Researcher: The target is a nucleotidyltransferase from a Gemmatimonadota bacterium, possibly just one domain: MKAYQEPVDVRTKDGWPTTIHWRKLDYVVTKVLDYWILQSKWWIREEKRVYFEVQCRDGALMTIFKRDGEWVLAKVMD

The starting binder is a nanobody: QVQLVETGGGLVQTGGSLRLSCKASGRPRGLIYTGWFRQAPGKERDFVAKISMLNGKATYADSVKGRFTISRDNASNMVYLLMNNLKPEDTAVYYCAATSNPVFDEEDENDMDYWGQGTQVTVSS

Predicted structure:
């Protein structure tokens, strides 16, 4: 289990992650396991993060989030 | 490990309205779309509507656009189908279905992971 704070490229369909491109490899999402929204600090135009915990084709479990249009890898479990 | 249960079916006259409900239980946290399909006597099961559990975006079959409204309540794990201006051709068993697969074809019933047991809707002349 490893924690990260790295930018990643994510392809989506209707807002759902379908492919995560990380370190020159494509991870094809096959199942969403969980998703949630975190909001912080209402008084300064709250930062909204949408988190996704996903299972990928080769069994990798990844947690990513979207912040202001950018995707960040938070966790990988392989 | 998700169970879907439909309620709200019944008998209604042409022009009438019904609201179907679908409750998800078990471990519904990963459901990304929930929708409705229907099967009329002697026919294949057909797509009716779906809703994104993330943002509430709805998609409808052409035959029901403008008459049916799908909505969701994530806090209670409920999805609703409000059916207005019902016609005899809407008579069918209505099934709630859901998926966690982000690349599914929304009109292909084979891509849905979970199905309810169905509720009968009968629209009389």
């Amino acid at each position: 289990m490893k924690a990260y704070q790295e930018p990643v490229d994510v392809r989506t369909k209707d807002g759902w992650p379908t492919t995560i491109h990380w370190r020159k490899l494509d991870y094809v999402v096959t199942k969403v396991l969980d998703y949630w929204i975190l909001q912080s600090k209402w008084w300064i135009r709250e930062e909204k993060r949408v988190y996704f915990e996903v299972q990928c084709r080769d069994g990798a479990l990844m947690t990513i989030f979207k912040r202001d249009g950018e995707w960040v890898l938070a966790k990988v479990m392989d | 490990q998700v169970q879907l249960v439909e309620t709200g079916g019944g008998l209604v006259q042409t022009g009438g309205s019904l609201r179907l409900s679908c409750k998800a239980s078990g471990r519904p946290r990963g459901l990304i779309y929930t929708g409705w399909f229907r099967q009329a006597p002697g026919k294949e099961r057909d797509f009716v509507a779906k809703i994104s559990m993330l943002n509430g975006k709805a998609t409808y079959a052409d035959s029901v656009k403008g008459r049916f409204t799908i909505s969701r309540d994530n806090a209670s794990n409920m999805v609703y189908l409000l059916m207005n201006n019902l016609k005899p051709e809407d008579t069918a068993v209505y099934y709630c279905a859901a998926t966690s697969n982000p690349v599914f074809d929304e009109e292909d019933e084979n891509d849905m992971d979970y199905w309810g047991q169905g509720t009968q809707v009968t629209v009389s002349s």

Where does it sit?

Modeller: Mostly on the target's strands, around Lys13 to Thr19 and Val28 to Tyr35. Nanobody CDR1 and CDR2 meet target Trp16, while CDR3 runs past target Val32 and Thr18. Numbering is sequential along each chain, not an antibody scheme. All structures and outcomes here are computed predictions, untested by experiment.

Researcher: Each round modifies the best design so far, the parent. Do N101D and P102N in CDR3 increase binding, decrease it or leave it unchanged?

Modeller: Predicted binding decreases. In the parent, binder Asn101 grazes target Thr30, and Pro102 rests on target Val29 and Val32. The variant has no reliable pose. Losing proline's rigid, nonpolar ring may matter, but the substitutions can't be separated.

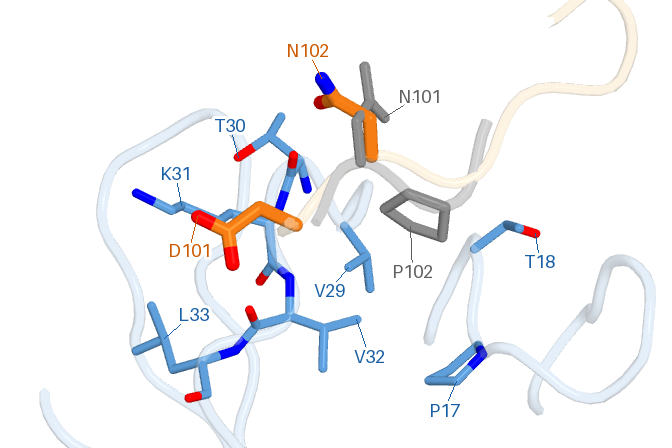
N101D and P102N laid onto the parent's pose near target Val29, Thr30 and Val32, with old side chains gray, new ones orange and target residues blue. These views use one predicted model apiece and draw its polar contacts as dashes; the text follows the consensus of the predictions, so the two can differ.

Researcher: Are L31V in CDR1 and L54F in CDR2 an upgrade or a downgrade?

Modeller: Neither; a predicted sideways move, so the parent stays. Binder position 31 loses its backbone hydrogen bond to target Tyr35. Phe54 keeps leucine's contact with target Trp16 but trades target Phe52 for Tyr35 and Val50.

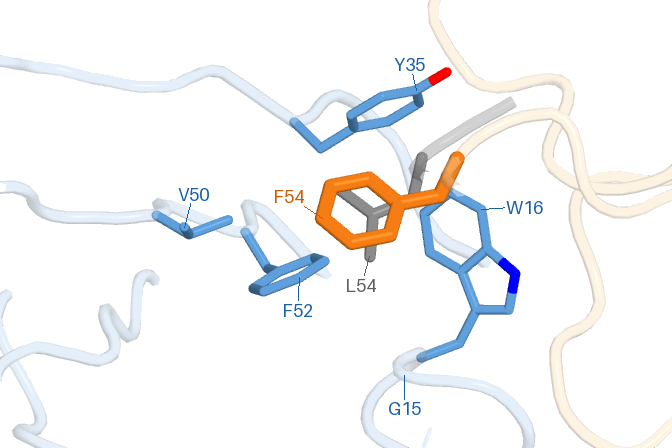
L54F with target Trp16, Tyr35, Val50 and Phe52.

Researcher: How does N101K alone alter recognition of the target?

Modeller: Modelled recognition worsens sharply, and no dependable pose emerges. Binder Asn101's faint contact with target Thr30 hardly explains that; perhaps asparagine helps shape CDR3.

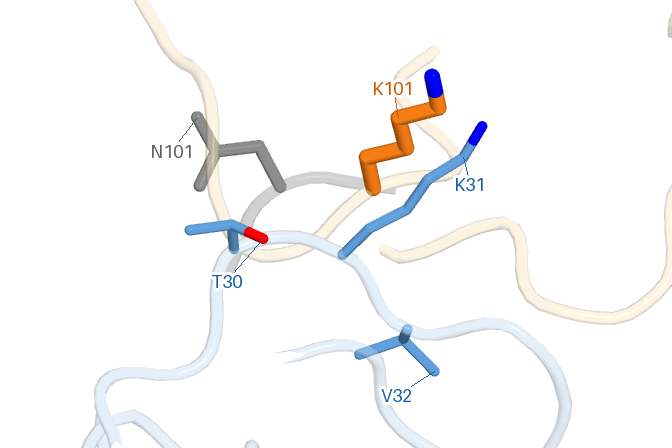
N101K laid onto the parent's pose beside target Thr30, Lys31 and Val32.

Researcher: Do R29M in CDR1 and N55D in CDR2 make a weaker binder?

Modeller: Not weaker, just about equivalent in prediction, and neither is kept. Uncharged Met29 still lies against target Asp34 but loses arginine's salt bridge, which therefore seems dispensable here. Binder position 55 goes from no stable contact to brushing target Asp14, and binder Tyr33 loses its hydrogen bond to target Trp16.

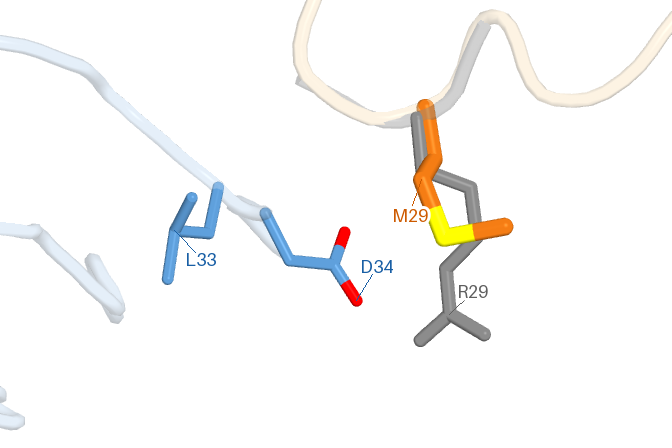
R29M beside target Leu33 and Asp34.

Researcher: Does N55D with V103Y in CDR3 improve complementarity?

Modeller: Yes, predicted binding improves, and this becomes the parent. Binder Val103 only packed against target Thr18. Tyrosine, with its larger ring and hydroxyl, also reaches target Val28 and hydrogen-bonds to Thr19 and the Thr18 backbone. Binder Tyr33's bond to target Trp16 and Pro102's contact with target Val32 drop out. Asp55 makes no lasting contact, so tyrosine is the likelier contributor, though it isn't tested alone.

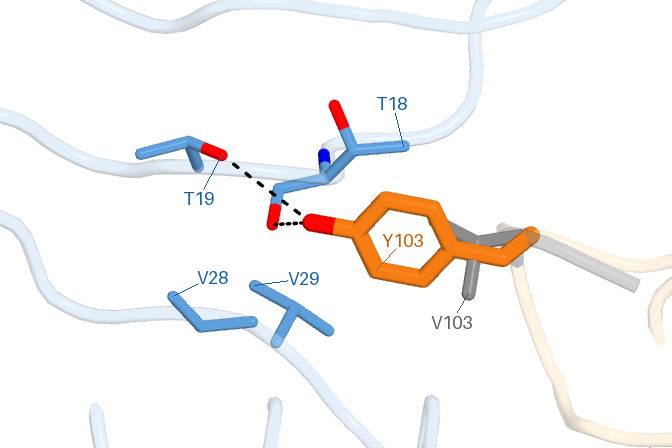
V103Y with target Thr18, Thr19 and Val28.

Researcher: How would you classify I32P in CDR1 with M53L in CDR2?

Modeller: Computed binding decreases. Pro32 keeps isoleucine's contacts with target Trp16 and Val32 but misses Tyr35, while Leu53, like methionine, only skims target Trp16 and Tyr35. Despite new contacts from binder Ser52 and Leu54, binder Gly30 and Leu31 lose their backbone hydrogen bonds to target Leu33 and Tyr35. Proline may be distorting CDR1.

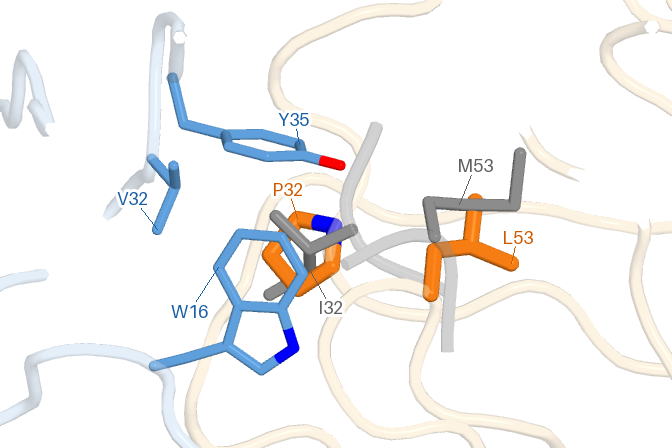
I32P and M53L near target Trp16, Val32 and Tyr35.

Researcher: Are N101T and P102K an upgrade or a downgrade?

Modeller: A large predicted downgrade, with no trustworthy pose. In this parent, binder Asn101 grazes target Thr30 and Pro102 sits against target Thr18 and Val29. Every variant disturbing this pair fares poorly, suggesting that it holds CDR3 in shape.

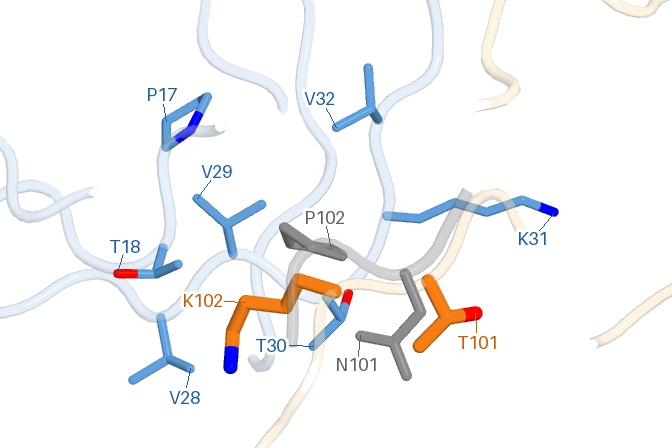
N101T and P102K near target Thr18, Val29 and Thr30.

Researcher: How does M53G alter recognition?

Modeller: Predicted recognition improves, giving a new parent. Glycine, like methionine, makes only slight contact with target Trp16 and Tyr35. Binder Leu54 gains contact with target Gly15, while Tyr103 loses its bond to target Thr19. Those shifts explain little; glycine's small size or flexibility may let CDR2 settle better.

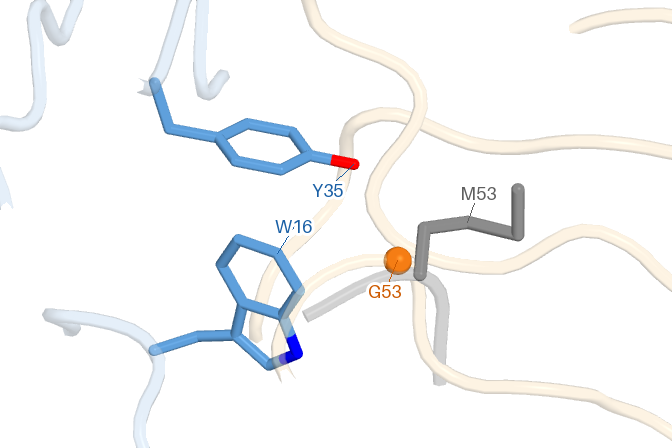
M53G beside target Trp16 and Tyr35.

Researcher: Does L54F by itself make this parent a weaker binder?

Modeller: Yes, much weaker by prediction. Binder Leu54 touches target Gly15, Trp16 and Phe52, whereas phenylalanine touches Trp16 and Val50. New hydrogen bonds, from binder Gly53 to target Tyr35 and Tyr103 to target Thr19, don't compensate. The ring was tolerated alongside L31V in the starting design, so its cost seems to depend on its surroundings.

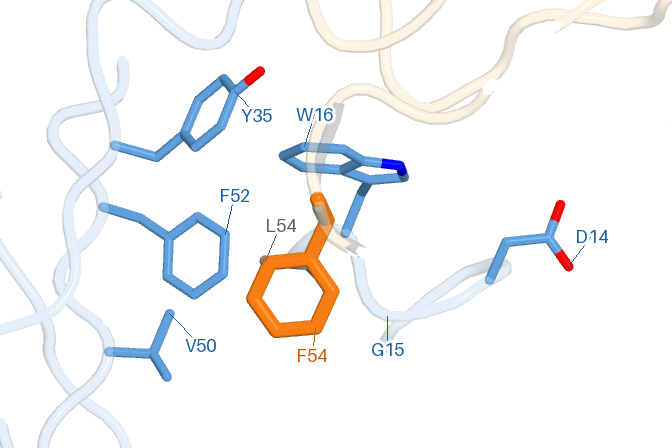
L54F with target Gly15, Trp16, Val50 and Phe52.

Researcher: Do L31I in CDR1 and S52R in CDR2 improve complementarity?

Modeller: Yes, modelled binding improves, and both are carried forward. Ile31 preserves the backbone bond to target Tyr35. Where Ser52 merely brushed target Trp16, arginine lies against Trp16 and Asp14, forming a salt bridge and a hydrogen bond to Asp14's backbone. Binder Lys57 gains a salt bridge to Asp14 too. Positive charge around that acid is a plausible explanation, although neither substitution is isolated.

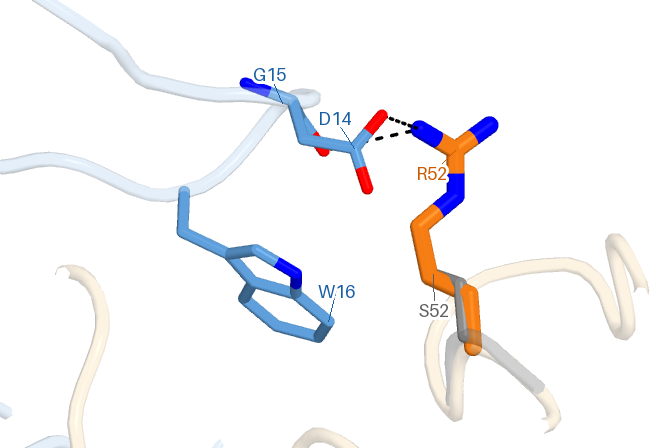
S52R with target Asp14, Gly15 and Trp16.

Researcher: Classify R52P together with Y114F in CDR3.

Modeller: Expected binding decreases. Pro52 only grazes target Trp16, and both salt bridges to target Asp14 disappear. Binder position 114 loses its light touch on target Lys31, and binder Ser100 stops packing there. Extra CDR3 packing on target Thr18 and Val28 apparently can't offset these losses.

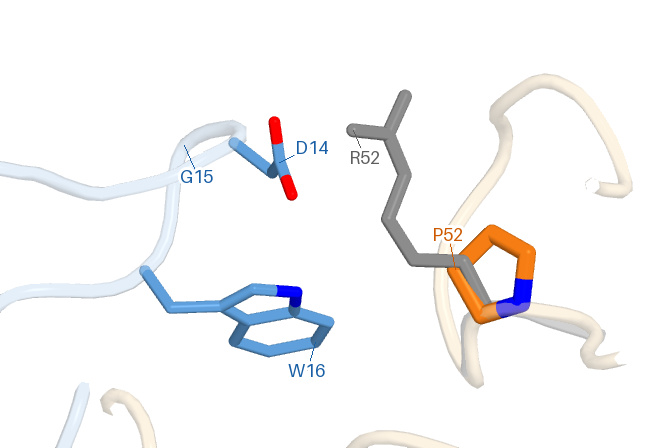
R52P beside target Asp14 and Trp16.

Researcher: Is I32R an upgrade or a downgrade?

Modeller: A steep downgrade in prediction, leaving the pose uncertain. Binder Ile32 nestles among target Trp16, Val32 and Tyr35, a largely hydrophobic patch that probably can't accommodate a long, charged side chain.

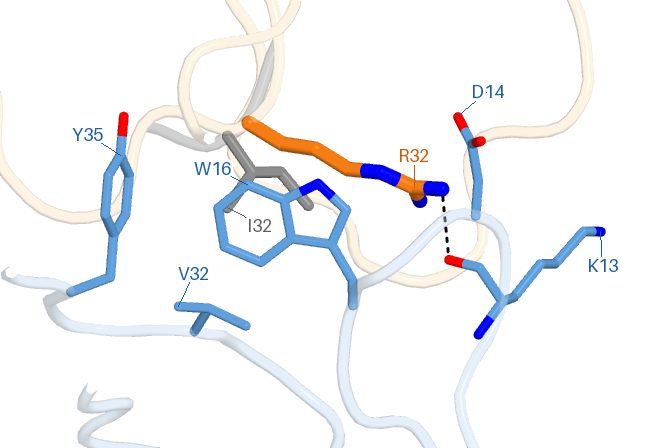
I32R among target Trp16, Val32 and Tyr35.

Researcher: How does L54F alter recognition with Arg52 present?

Modeller: Computed recognition worsens greatly. Leucine here contacts only target Trp16; phenylalanine adds target Gly15 and Tyr35, and CDR3 gains contacts too, but binder Lys57 loses its salt bridge to target Asp14. The contacts don't fully explain the drop, and more of them needn't mean a better fit.

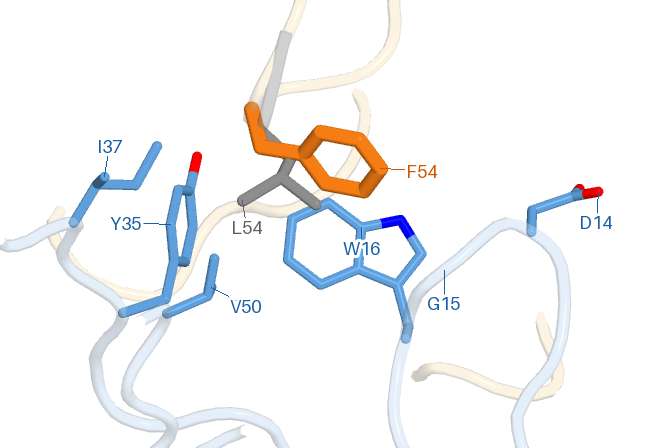
L54F with target Asp14, Gly15, Trp16 and Tyr35.

Researcher: Do Y33N in CDR1 and F104I in CDR3 weaken the binder?

Modeller: Yes, it is predicted to be far weaker, with no convincing pose. In the parent, binder Tyr33 packs against target Trp16 and hydrogen-bonds to it and Asp14, while Phe104 only skims target Lys13. Asparagine probably lacks the reach and surface to replace tyrosine, though F104I may contribute.

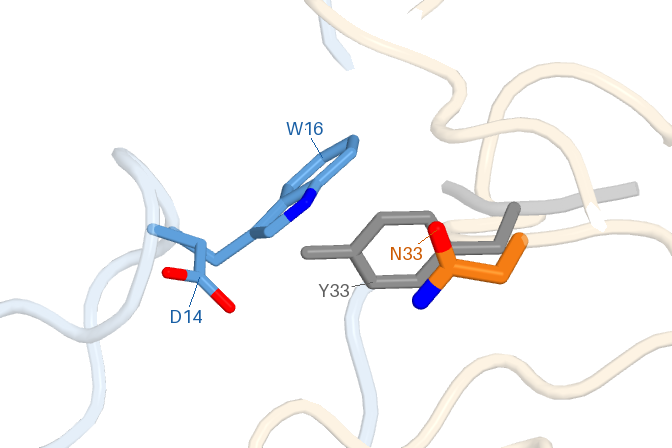
Y33N beside target Asp14 and Trp16.

Researcher: Do G30M in CDR1 and Y114H improve complementarity?

Modeller: No, predicted binding worsens severely and the pose becomes unreliable. The parent's Gly30 pairs backbone to backbone with target Leu33, and its Tyr114 just reaches target Lys31. A side chain at 30 might obstruct that pairing, but either substitution could be responsible.

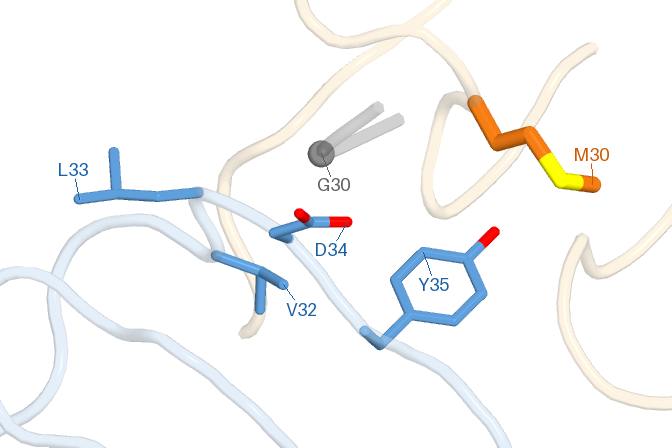
G30M laid onto the parent's pose near target Val32, Leu33 and Asp34.

Researcher: And G30R with Y103F: increased, decreased or unchanged?

Modeller: Greatly decreased, in the prediction. Arg30 only brushes target Val32 and Leu33, losing glycine's backbone bond. Binder Arg29 stops packing against target Asp34, and Ile31 loses its bond to target Tyr35. Phe103 keeps its backbone bond to target Lys13 and packs against Thr18 and Val28 but, lacking the hydroxyl, loses the bond to Thr18's backbone. Gains at binder Gly53 and Pro102 don't make up for this, and either substitution may be costly.

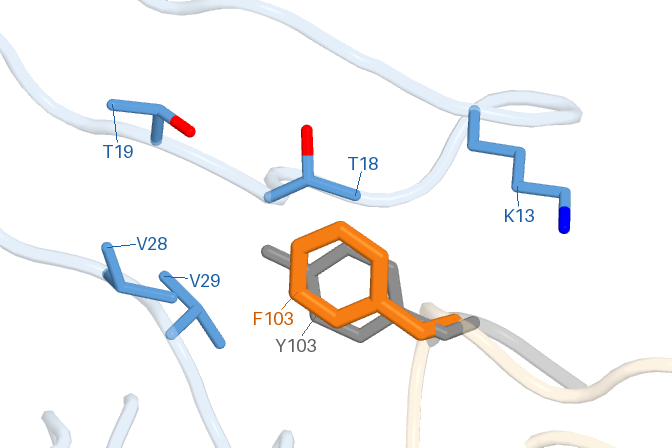
Y103F with target Lys13, Thr18 and Val28.

Researcher: Which design comes out best overall?

Modeller: The one carrying L31I, S52R, M53G, N55D and V103Y, predicted to bind far better than the start, with a confidently modelled interface: QVQLVETGGGLVQTGGSLRLSCKASGRPRGIIYTGWFRQAPGKERDFVAKIRGLDGKATYADSVKGRFTISRDNASNMVYLLMNNLKPEDTAVYYCAATSNPYFDEEDENDMDYWGQGTQVTVSS

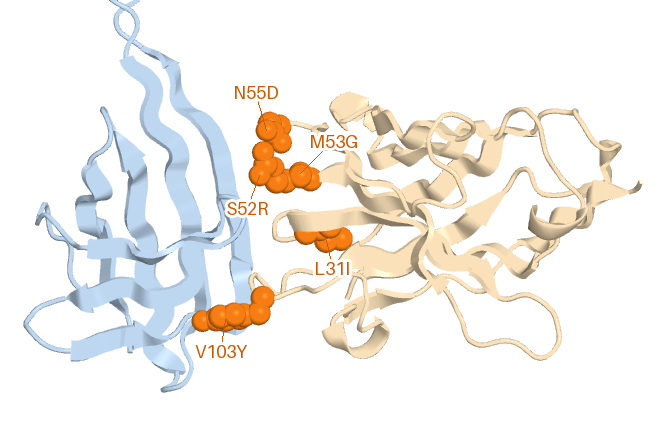
The final complex, with the target pale blue, the binder pale orange and side chains differing from the start as orange spheres.

Researcher: What does this target want from a binder?

Modeller: The predictions favor hydrophobic and aromatic cover for target Trp16 from binder Ile32, Tyr33 and Leu54, with positive Arg52 and Lys57 at target Asp14. They favor backbone hydrogen bonds from binder Gly30, Ile31 and Ser100 to target Leu33, Tyr35 and Val32, a tyrosine at binder 103 reaching target Thr18, and glycine at binder 53. They disfavor replacing binder Asn101 or Pro102, bulk at 30, charge or proline at 32, proline at 52 and, in the later parents, phenylalanine at 54. Advice drawn from paired substitutions remains the least certain.